The antibody fragment covers a helical surface of its target, a NIPSNAP family protein from Rhodobacterales. Methionine, proline, alanine and leucine side chains lie there among charged arginines, aspartates and a glutamate.

Target sequence: MLTCIIQYQIAHHKRAQFQTYARMWGEAIPRNGAELRGYFAPHEGSATLGYGIYDIPSLAEYEAYRARLAQDPLARAAFDLARDEQLLIREDRTFLHRIDRA

Starting heavy-chain and light-chain variable domains: VH: QVQLVQSGAEVKKPGSSVKVSCEASGVSLSNFHVSWVRQAPGQGLEWMGGIIPKFDYANYAQKFQGRVTITADGLTSTVYMELSRLRSEDTAVYFCARGGDISTKLLFVLDIWGQGTMVTVSA VL: DIQMTQSPSSLSASVGDRVTITCRASQSIGNALNWYQQKPGKAPSLLIFSASTLQSGVPSRFSGSGSGTDFTLTISSLQPEDFATYYCQQGKRKVLTFGQGTKVEIK

A model of the two together, with the target as the first chain:
């Protein structure tokens, strides 16, 4: 089981658009086979730092997941929203193993 | 059986605004894409914009950006299209149309259409 | 934006004729192509979606084909009720676009 952490730097004045983007992914991610842990917007500290976090069994499943997203009009609309609104300055995706507690 | 019922015909002066309603009978539009499409006399279909109320997601064709606003009521049984700074070229029939449920891959397939609302803009 | 070009703009045909209308997208849209029929004074109605799937209640004389950029609507044996204007529409991108329409008239 891998955890994908997406760190976003949200463009200035685009907090409302990020909320819409996150809500769309809240539907699209689970229906395409990843287990969404959540989307997180700035509350205190950084005004522009956000996160999307989900679990997926393996990188092979991640490739299959990406192929399914390519056929999902909601996922396409979310990608288009981010591009057309210049919503994200930066997006860093990291795949991690959970270290279990003893 | 779902019907989309639009508000009645309107006659407007140039420079004014119009707000057309589109009400779904007995169902919520929250989980659907709802488009607004207009047709000037003798012309083809022109997509203006659409909304997915559940996500508060609205987007507009470039031609109408800044003049059109599409909204939904709190219970999302009615969607509205408001077009501002009307010109004679805005004389057209305005249709609302429902796309597929957001849970499907048919989101932008317009399977149910309202009856149309004639908006006439004349001096 | 994805531009949709229909051909022809109009055609004349007799009852029983085979009619073919084409639609070309300015970039690939996979199978995200829908066809609508509109009669004078009426709202459009969905005819075919996902390039080739008939909407419920649509007669089997209608068929759609194509993928990518080139799509075709075919009416195998034209009936009196089929004289109407036909529109293609891409549903790949969030900014939906329609072809300019093809008017099918009695010869």
């Amino acid at each position: 089981m891998l955890t994908c952490i997406i760190q976003y730097q949200i463009a200035h004045h685009k907090r409302a658009q990020f909320q819409t983007y996150a809500r769309m992914w809240g539907e699209a991610i689970p229906r395409n086979g990843a287990e969404l842990r959540g989307y997180f917007a700035p509350h205190e500290g950084s005004a522009t730092l956000g996160y999307g976090i989900y679990d997926i069994p393996s990188l092979a499943e991640y490739e299959a997941y990406r192929a399914r997203l390519a056929q999902d009009p909601l996922a396409r609309a979310a990608f288009d929203l981010a591009r057309d609104e210049q919503l994200l300055i930066r997006e860093d995706r990291t795949f991690l193993h959970r270290i279990d507690r003893a | 059986q779902v019907q989309l019922v639009q508000s009645g015909a309107e006659v407007k002066k140039p420079g004014s605004s119009v707000k057309v309603s589109c009400e779904a009978s007995g169902v919520s539009l929250s989980n659907f894409h709802v488009s607004w499409v207009r047709q000037a006399p003798g012309q083809g279909l022109e997509w203006m914009g659409g909304i997915i109320p559940k996500f508060d997601y609205a987007n507009y064709a470039q031609k109408f950006q800044g003049r059109v606003t599409i909204t939904a009521d709190g219970l999302t049984s009615t969607v509205y299209m408001e077009l501002s700074r009307l010109r004679s070229e805005d004389t057209a029939v305005y249709f609302c149309a429902r796309g597929g449920d957001i849970s499907t891959k048919l989101l932008f397939v317009l399977d149910i259409w309202g009856q149309g609302t004639m908006v006439t803009v004349s001096a | 934006d994805i531009q949709m070009t229909q051909s022809p703009s109009s055609l004349s045909a007799s009852v029983g004729d085979r009619v073919t209308i084409t639609c070309r997208a300015s970039q690939s849209i996979g199978n995200a192509l829908n066809w609508y029929q509109q009669k004078p004074g009426k709202a459009p109605s969905l005819l075919i979606f996902s390039a080739s799937t008939l909407q419920s209640g649509v007669p089997s004389r209608f068929s759609g084909s194509g993928s990518g950029t080139d799509f075709t609507l075919t009416i195998s044996s034209l009936q009196p009720e089929d004289f109407a204007t036909y529109y293609c529409q891409q549903g790949k991108r969030k900014v939906l676009t329609f072809g300019q329409g093809t008017k099918v008239e009695i010869k």

All structures and binding outcomes described here come from computation, and none from measurement. Numbering is sequential along each chain, and residues with no chain label belong to the target. Each mutant is compared with the parent sequence, the best design up to that point.

The first mutant has glutamate in place of heavy-chain Tyr57, which rests against Thr20, Met24 and Leu81, and asparagine in place of light-chain Arg93, which pairs with Asp80 near Arg76 and Arg83. It is predicted to bind far more weakly and is set aside. No reliable bound structure emerges, but a charge beside nonpolar side chains and the removal of a salt bridge could both be costly.

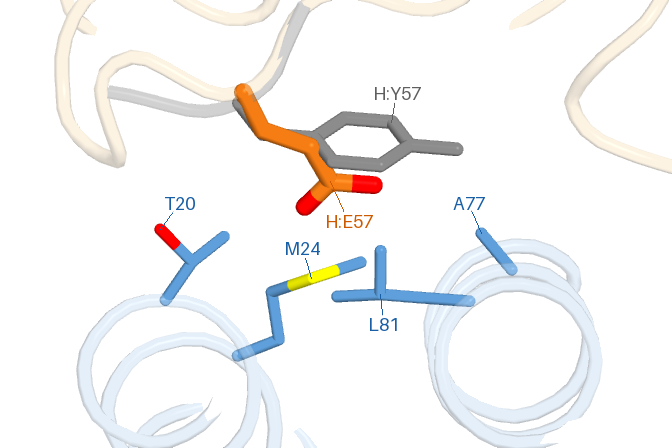
Glutamate in place of heavy-chain Tyr57, overlaid on the parent's pose near Thr20, Met24 and Leu81, with the old side chain gray, the new one orange and target residues blue. Only one of the repeated predictions is pictured each time, with dashes for its possible hydrogen bonds; a bond that most other predictions lack is treated as absent in the text.

The second mutant has phenylalanine in place of the same heavy-chain Tyr57. Predicted to bind far more tightly, it becomes the parent sequence. The ring keeps the same three neighbors, and heavy-chain Asp56 gains a backbone hydrogen bond with Thr20. Only a hydroxyl has gone, which suggests that this largely nonpolar patch accommodates the polar group poorly.

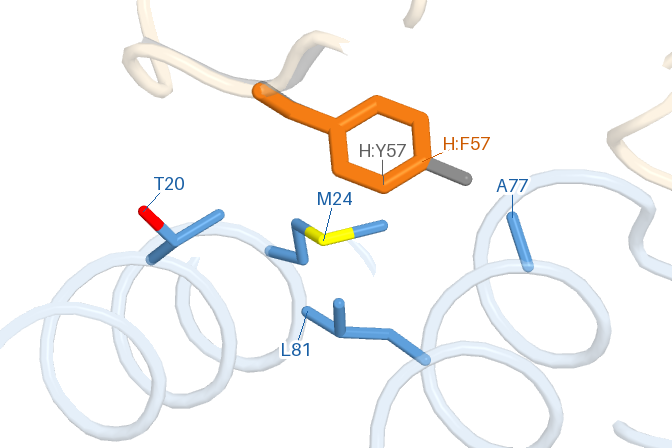
Phenylalanine in place of heavy-chain Tyr57, with Thr20, Met24, Ala77 and Leu81.

Next come glycine in place of heavy-chain Asp56, threonine in place of heavy-chain Ile102, which contacts Glu27 and Arg31, and tyrosine in place of light-chain Arg93, the partner of Asp80. This mutant is predicted to bind much more weakly. Although the threonine hydrogen-bonds to Glu27, the glycine loses the bond with Thr20 and the tyrosine touches only Arg76. Those losses may outweigh the gain, though their shares cannot be separated.

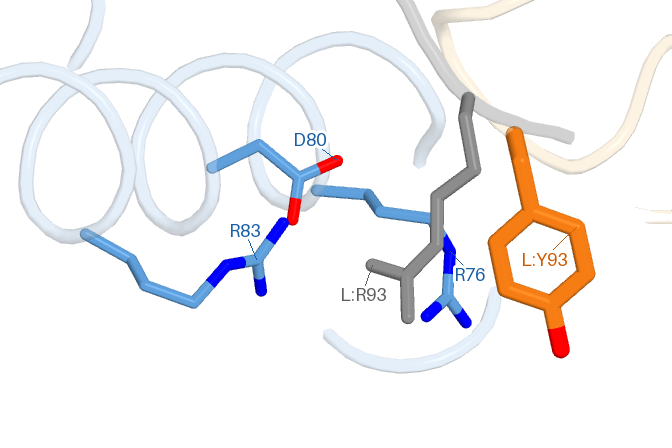
Tyrosine in place of light-chain Arg93, with Arg76, Asp80 and Arg83.

Threonine in place of heavy-chain Asp56, the neighbor of Thr20, is then tested alone. Predicted binding is about the same, and the parent stays. The hydrogen bond with Thr20 survives, probably because it relies on backbone rather than on the acidic side chain.

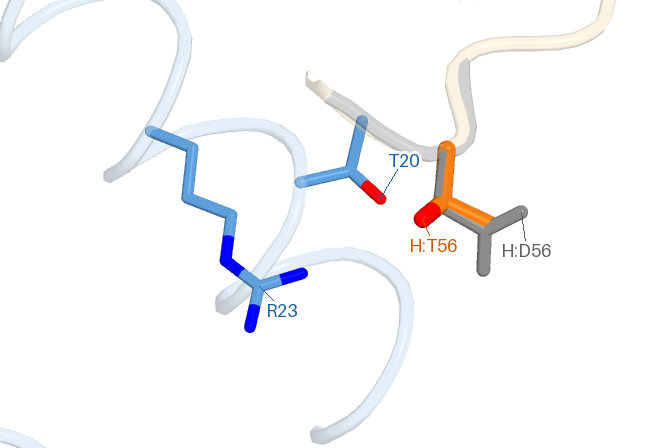
Threonine in place of heavy-chain Asp56, with Thr20 and Arg23.

Another mutant puts tryptophan in place of heavy-chain Leu107, which covers Pro73 and Leu74, and tyrosine in place of heavy-chain Phe108, which also meets Pro73. It is predicted to bind more weakly. The tryptophan reaches Ala77 as well, but the tyrosine has no lasting contact, and heavy-chain Asp56 loses its bond with Thr20. The added bulk may shift how the loops sit.

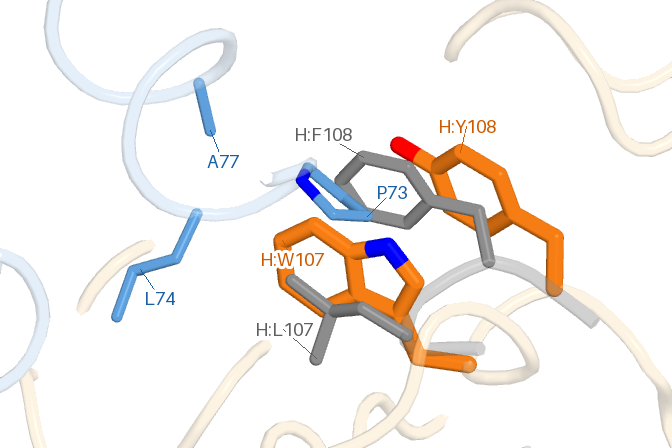
Tryptophan and tyrosine in place of heavy-chain Leu107 and Phe108, with Pro73, Leu74 and Ala77.

Three substitutions follow together: aspartate in place of light-chain Ala32, phenylalanine in place of light-chain Lys94 and lysine in place of light-chain Val95. Of the old residues, only the lysine steadily engages the target, lying against Ala77 and Asp80 and pairing with Asp84. The mutant is predicted to bind more tightly, so all three are carried forward. The aspartate forms a salt bridge with Arg76, while the other two only graze the surface. Heavy-chain Lys54 gains bonds with Arg23 and Glu27 as the backbone bonds with Thr20 disappear. Giving Arg76 an opposite charge is a plausible benefit, but it is not isolated here.

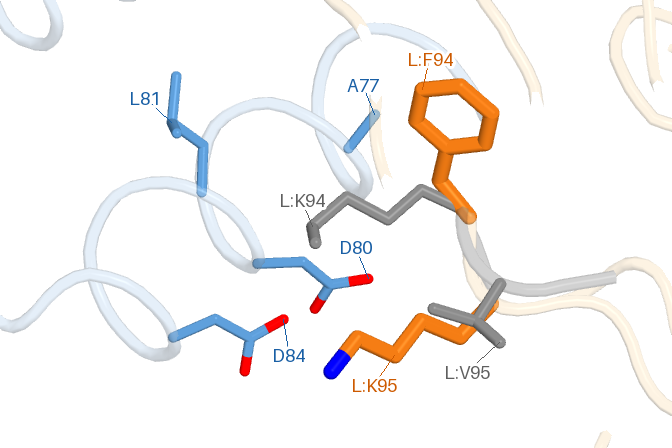
Phenylalanine and lysine in place of light-chain Lys94 and Val95, with Ala77, Asp80 and Asp84.

The next mutant has tyrosine in place of light-chain Lys92, which lies against Arg76 and shares a backbone hydrogen bond with it. Predicted binding hardly changes, and lysine is retained. Tyrosine makes both contacts too, so neither seems to need a particular side chain.

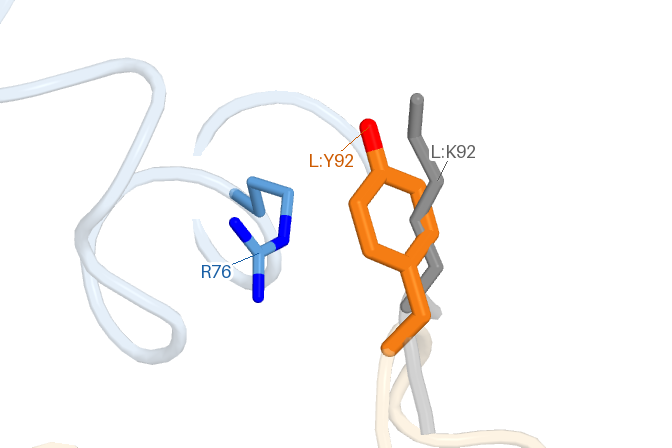
Tyrosine in place of light-chain Lys92, beside Arg76.

A further mutant combines serine in place of heavy-chain Asp56, tryptophan in place of heavy-chain Phe57 and isoleucine in place of heavy-chain Thr104. The phenylalanine covers Thr20, Met24 and Leu81, while the aspartate brushes Thr20 and the threonine brushes Arg31 and Pro73. The combination is predicted to bind far more weakly. Tryptophan adds Ala77, yet heavy-chain Ile102 comes away from Glu27 and heavy-chain Leu107 from Leu74. The larger ring may prop the interface apart, although the other substitutions could contribute.

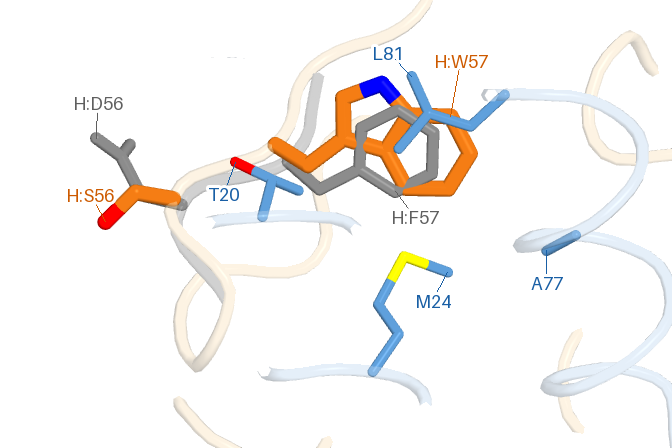
Tryptophan and serine in place of heavy-chain Phe57 and Asp56, with Thr20, Met24, Ala77 and Leu81.

Valine in place of heavy-chain Phe55, which spans Arg23, Met24, Glu27 and Leu74, is then joined by isoleucine in place of heavy-chain Phe57 and glycine in place of heavy-chain Leu107, which also touch Met24 and Leu74 respectively. This mutant is predicted to bind much more weakly, and it cannot be placed reliably on the target. Shrinking three nonpolar side chains at once probably removes too much packing.

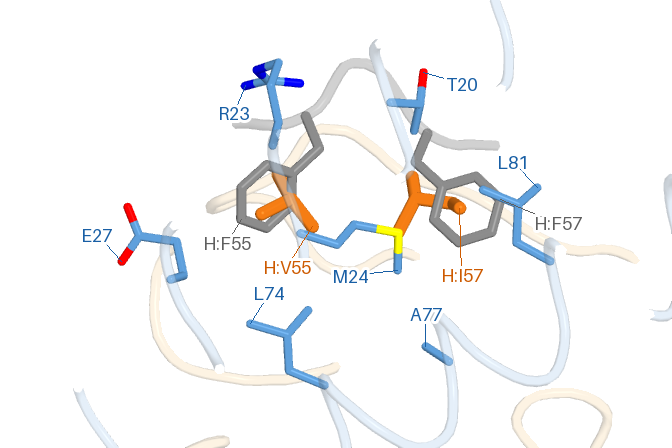
Valine and isoleucine in place of heavy-chain Phe55 and Phe57, with Arg23, Met24, Glu27, Leu74 and Leu81.

The following mutant has alanine in place of light-chain Asp32, tyrosine in place of light-chain Gly91 and lysine in place of light-chain Arg93. The aspartate pairs with Arg76, the glycine skims it, and the arginine pairs with Asp80. The result is predicted to bind more weakly. Both salt bridges vanish, a likely cause, although the lysine still touches Asp80. The tyrosine makes little more contact than glycine.

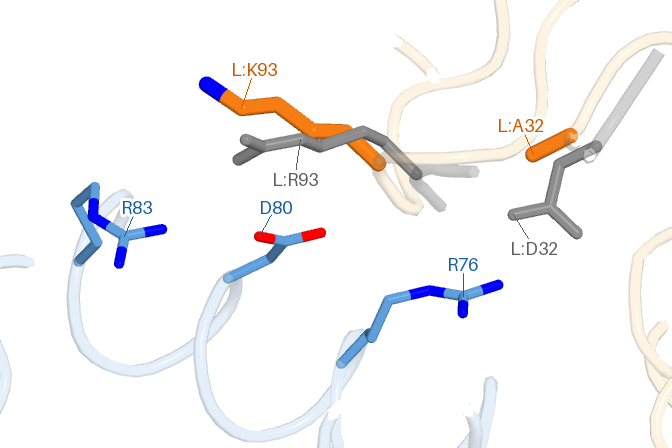
Lysine and alanine in place of light-chain Arg93 and Asp32, with Arg76, Asp80 and Arg83.

With glutamate in place of heavy-chain Ile102, which leans on Glu27 and has a backbone hydrogen bond with Arg31, predicted binding is essentially unchanged, and the parent stands. Glutamate keeps that bond and adds a salt bridge with Arg31, but it also approaches Glu27. Attraction and repulsion may cancel.

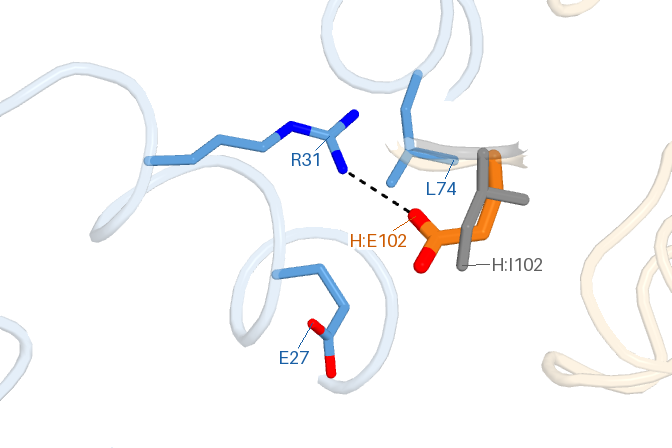
Glutamate in place of heavy-chain Ile102, with Glu27, Arg31 and Leu74.

Tyrosine in place of light-chain Lys92, beside Arg76, now returns with serine in place of light-chain Thr53, which has no stable contact. The pair is predicted to bind about as tightly as the parent and is not kept. As before, both contacts with Arg76 persist, and the serine stays clear of the target.

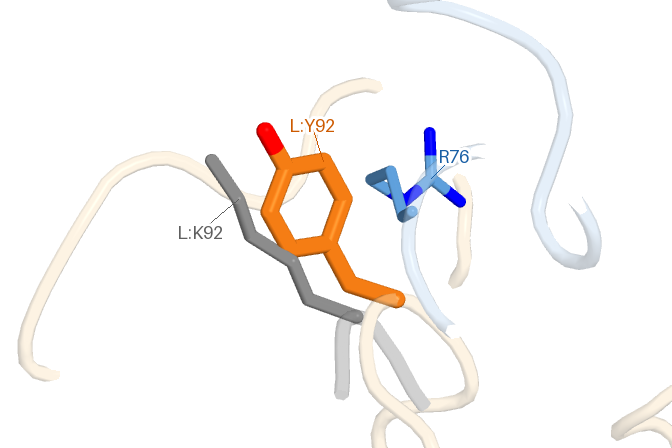
Tyrosine in place of light-chain Lys92, with Arg76.

Alanine in place of heavy-chain Phe57, over Thr20, Met24 and Leu81, is next combined with serine in place of light-chain Asn31, which makes no lasting contact. This mutant is predicted to bind more tightly and becomes the parent sequence. The alanine touches only Met24, and the serine remains unengaged. However, heavy-chain Asn59 gains a hydrogen bond to Asp84, and light-chain Phe94 settles against Ala77 and forms a backbone hydrogen bond with Asp80. Removing the ring may let these neighbors move closer, though neither substitution is tested alone.

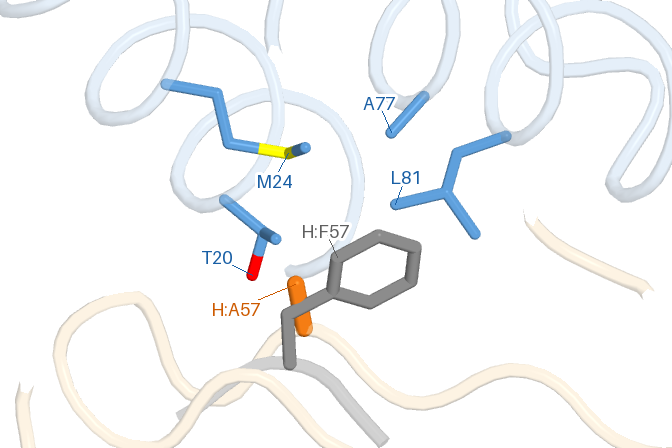
Alanine in place of heavy-chain Phe57, with Thr20, Met24, Ala77 and Leu81.

Another mutant carries serine in place of heavy-chain Ala58 and tyrosines in place of heavy-chain Ser103 and light-chain Phe94. The first two old residues lightly touch Leu81 and Arg31 respectively, and the third covers Ala77, Asp80 and Leu81. Predicted binding stays level, so none is adopted. Heavy-chain Tyr103 meets Glu27, but heavy-chain Lys54 loses its salt bridge there, perhaps an even trade. The other two positions keep most of their contacts.

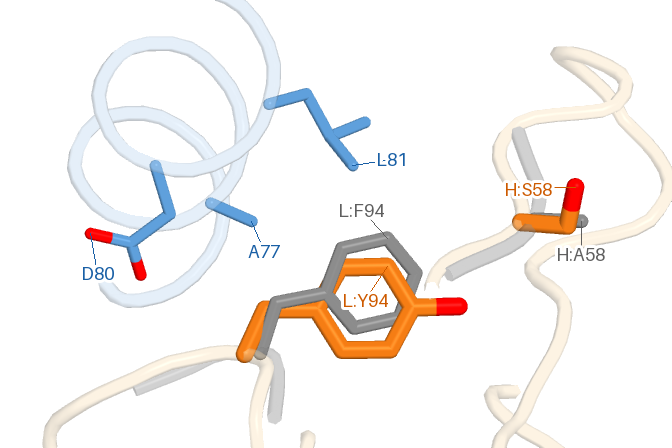
Tyrosine in place of light-chain Phe94 and serine in place of heavy-chain Ala58, with Ala77, Asp80 and Leu81.

Methionine in place of heavy-chain Asn59, which touches Leu81 and bonds to Asp84, is paired with tyrosine in place of heavy-chain Lys105, which bonds to the backbone of Gln71. The prediction is for much the same binding. Methionine lies along Asp80, Leu81 and Asp84, tyrosine meets Pro73, and light-chain Lys95 pairs with Asp84. These gains may simply offset the lost hydrogen bonds.

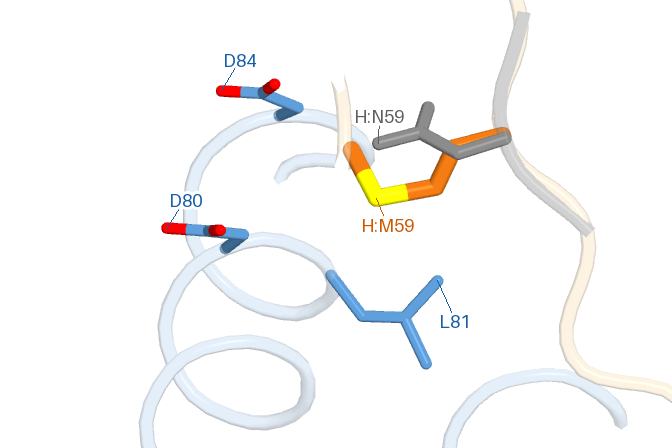
Methionine in place of heavy-chain Asn59, with Asp80, Leu81 and Asp84.

The best design overall therefore carries heavy-chain Ala57 and light-chain Ser31, Asp32, Phe94 and Lys95. It is predicted to bind far more tightly than the starting antibody, and its interface is modelled with confidence.

Final sequences: VH: QVQLVQSGAEVKKPGSSVKVSCEASGVSLSNFHVSWVRQAPGQGLEWMGGIIPKFDAANYAQKFQGRVTITADGLTSTVYMELSRLRSEDTAVYFCARGGDISTKLLFVLDIWGQGTMVTVSA VL: DIQMTQSPSSLSASVGDRVTITCRASQSIGSDLNWYQQKPGKAPSLLIFSASTLQSGVPSRFSGSGSGTDFTLTISSLQPEDFATYYCQQGKRFKLTFGQGTKVEIK

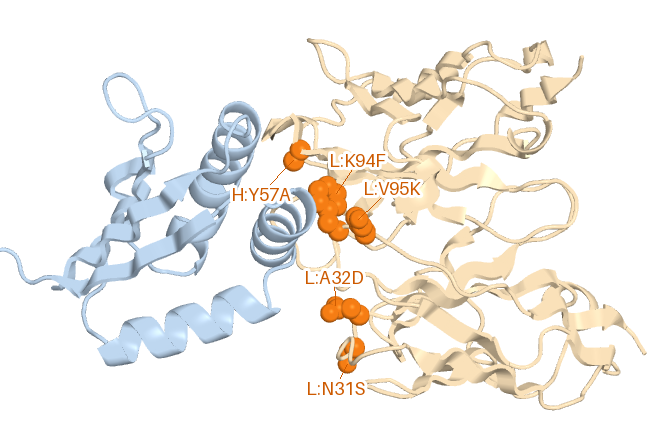
The final complex, with the target pale blue, the antibody pale orange and side chains that differ from the start as orange spheres.

Against this target, the predictions favor a nonpolar center with matched polar groups around it. Heavy-chain Phe55, Leu107 and Phe108 cover Met24, Pro73, Leu74 and Ala77, while an aromatic ring at light-chain position 94 covers Ala77 and Leu81. At heavy-chain position 57, phenylalanine is preferred to tyrosine, yet alanine suffices. Around this center, the favored design sets light-chain Asp32 against Arg76, heavy-chain Lys54 against Glu27, light-chain Arg93 beside Asp80 and heavy-chain Asn59 against Asp84. Heavy-chain position 102 and light-chain position 92 make backbone hydrogen bonds and tolerate some change.

The predictions disfavor combinations that put a charge or tryptophan into the center, strip several of its side chains at once, or replace light-chain Arg93, although all of these were tested only alongside other changes. An added contact appears to help little when it displaces another or brings like charges together.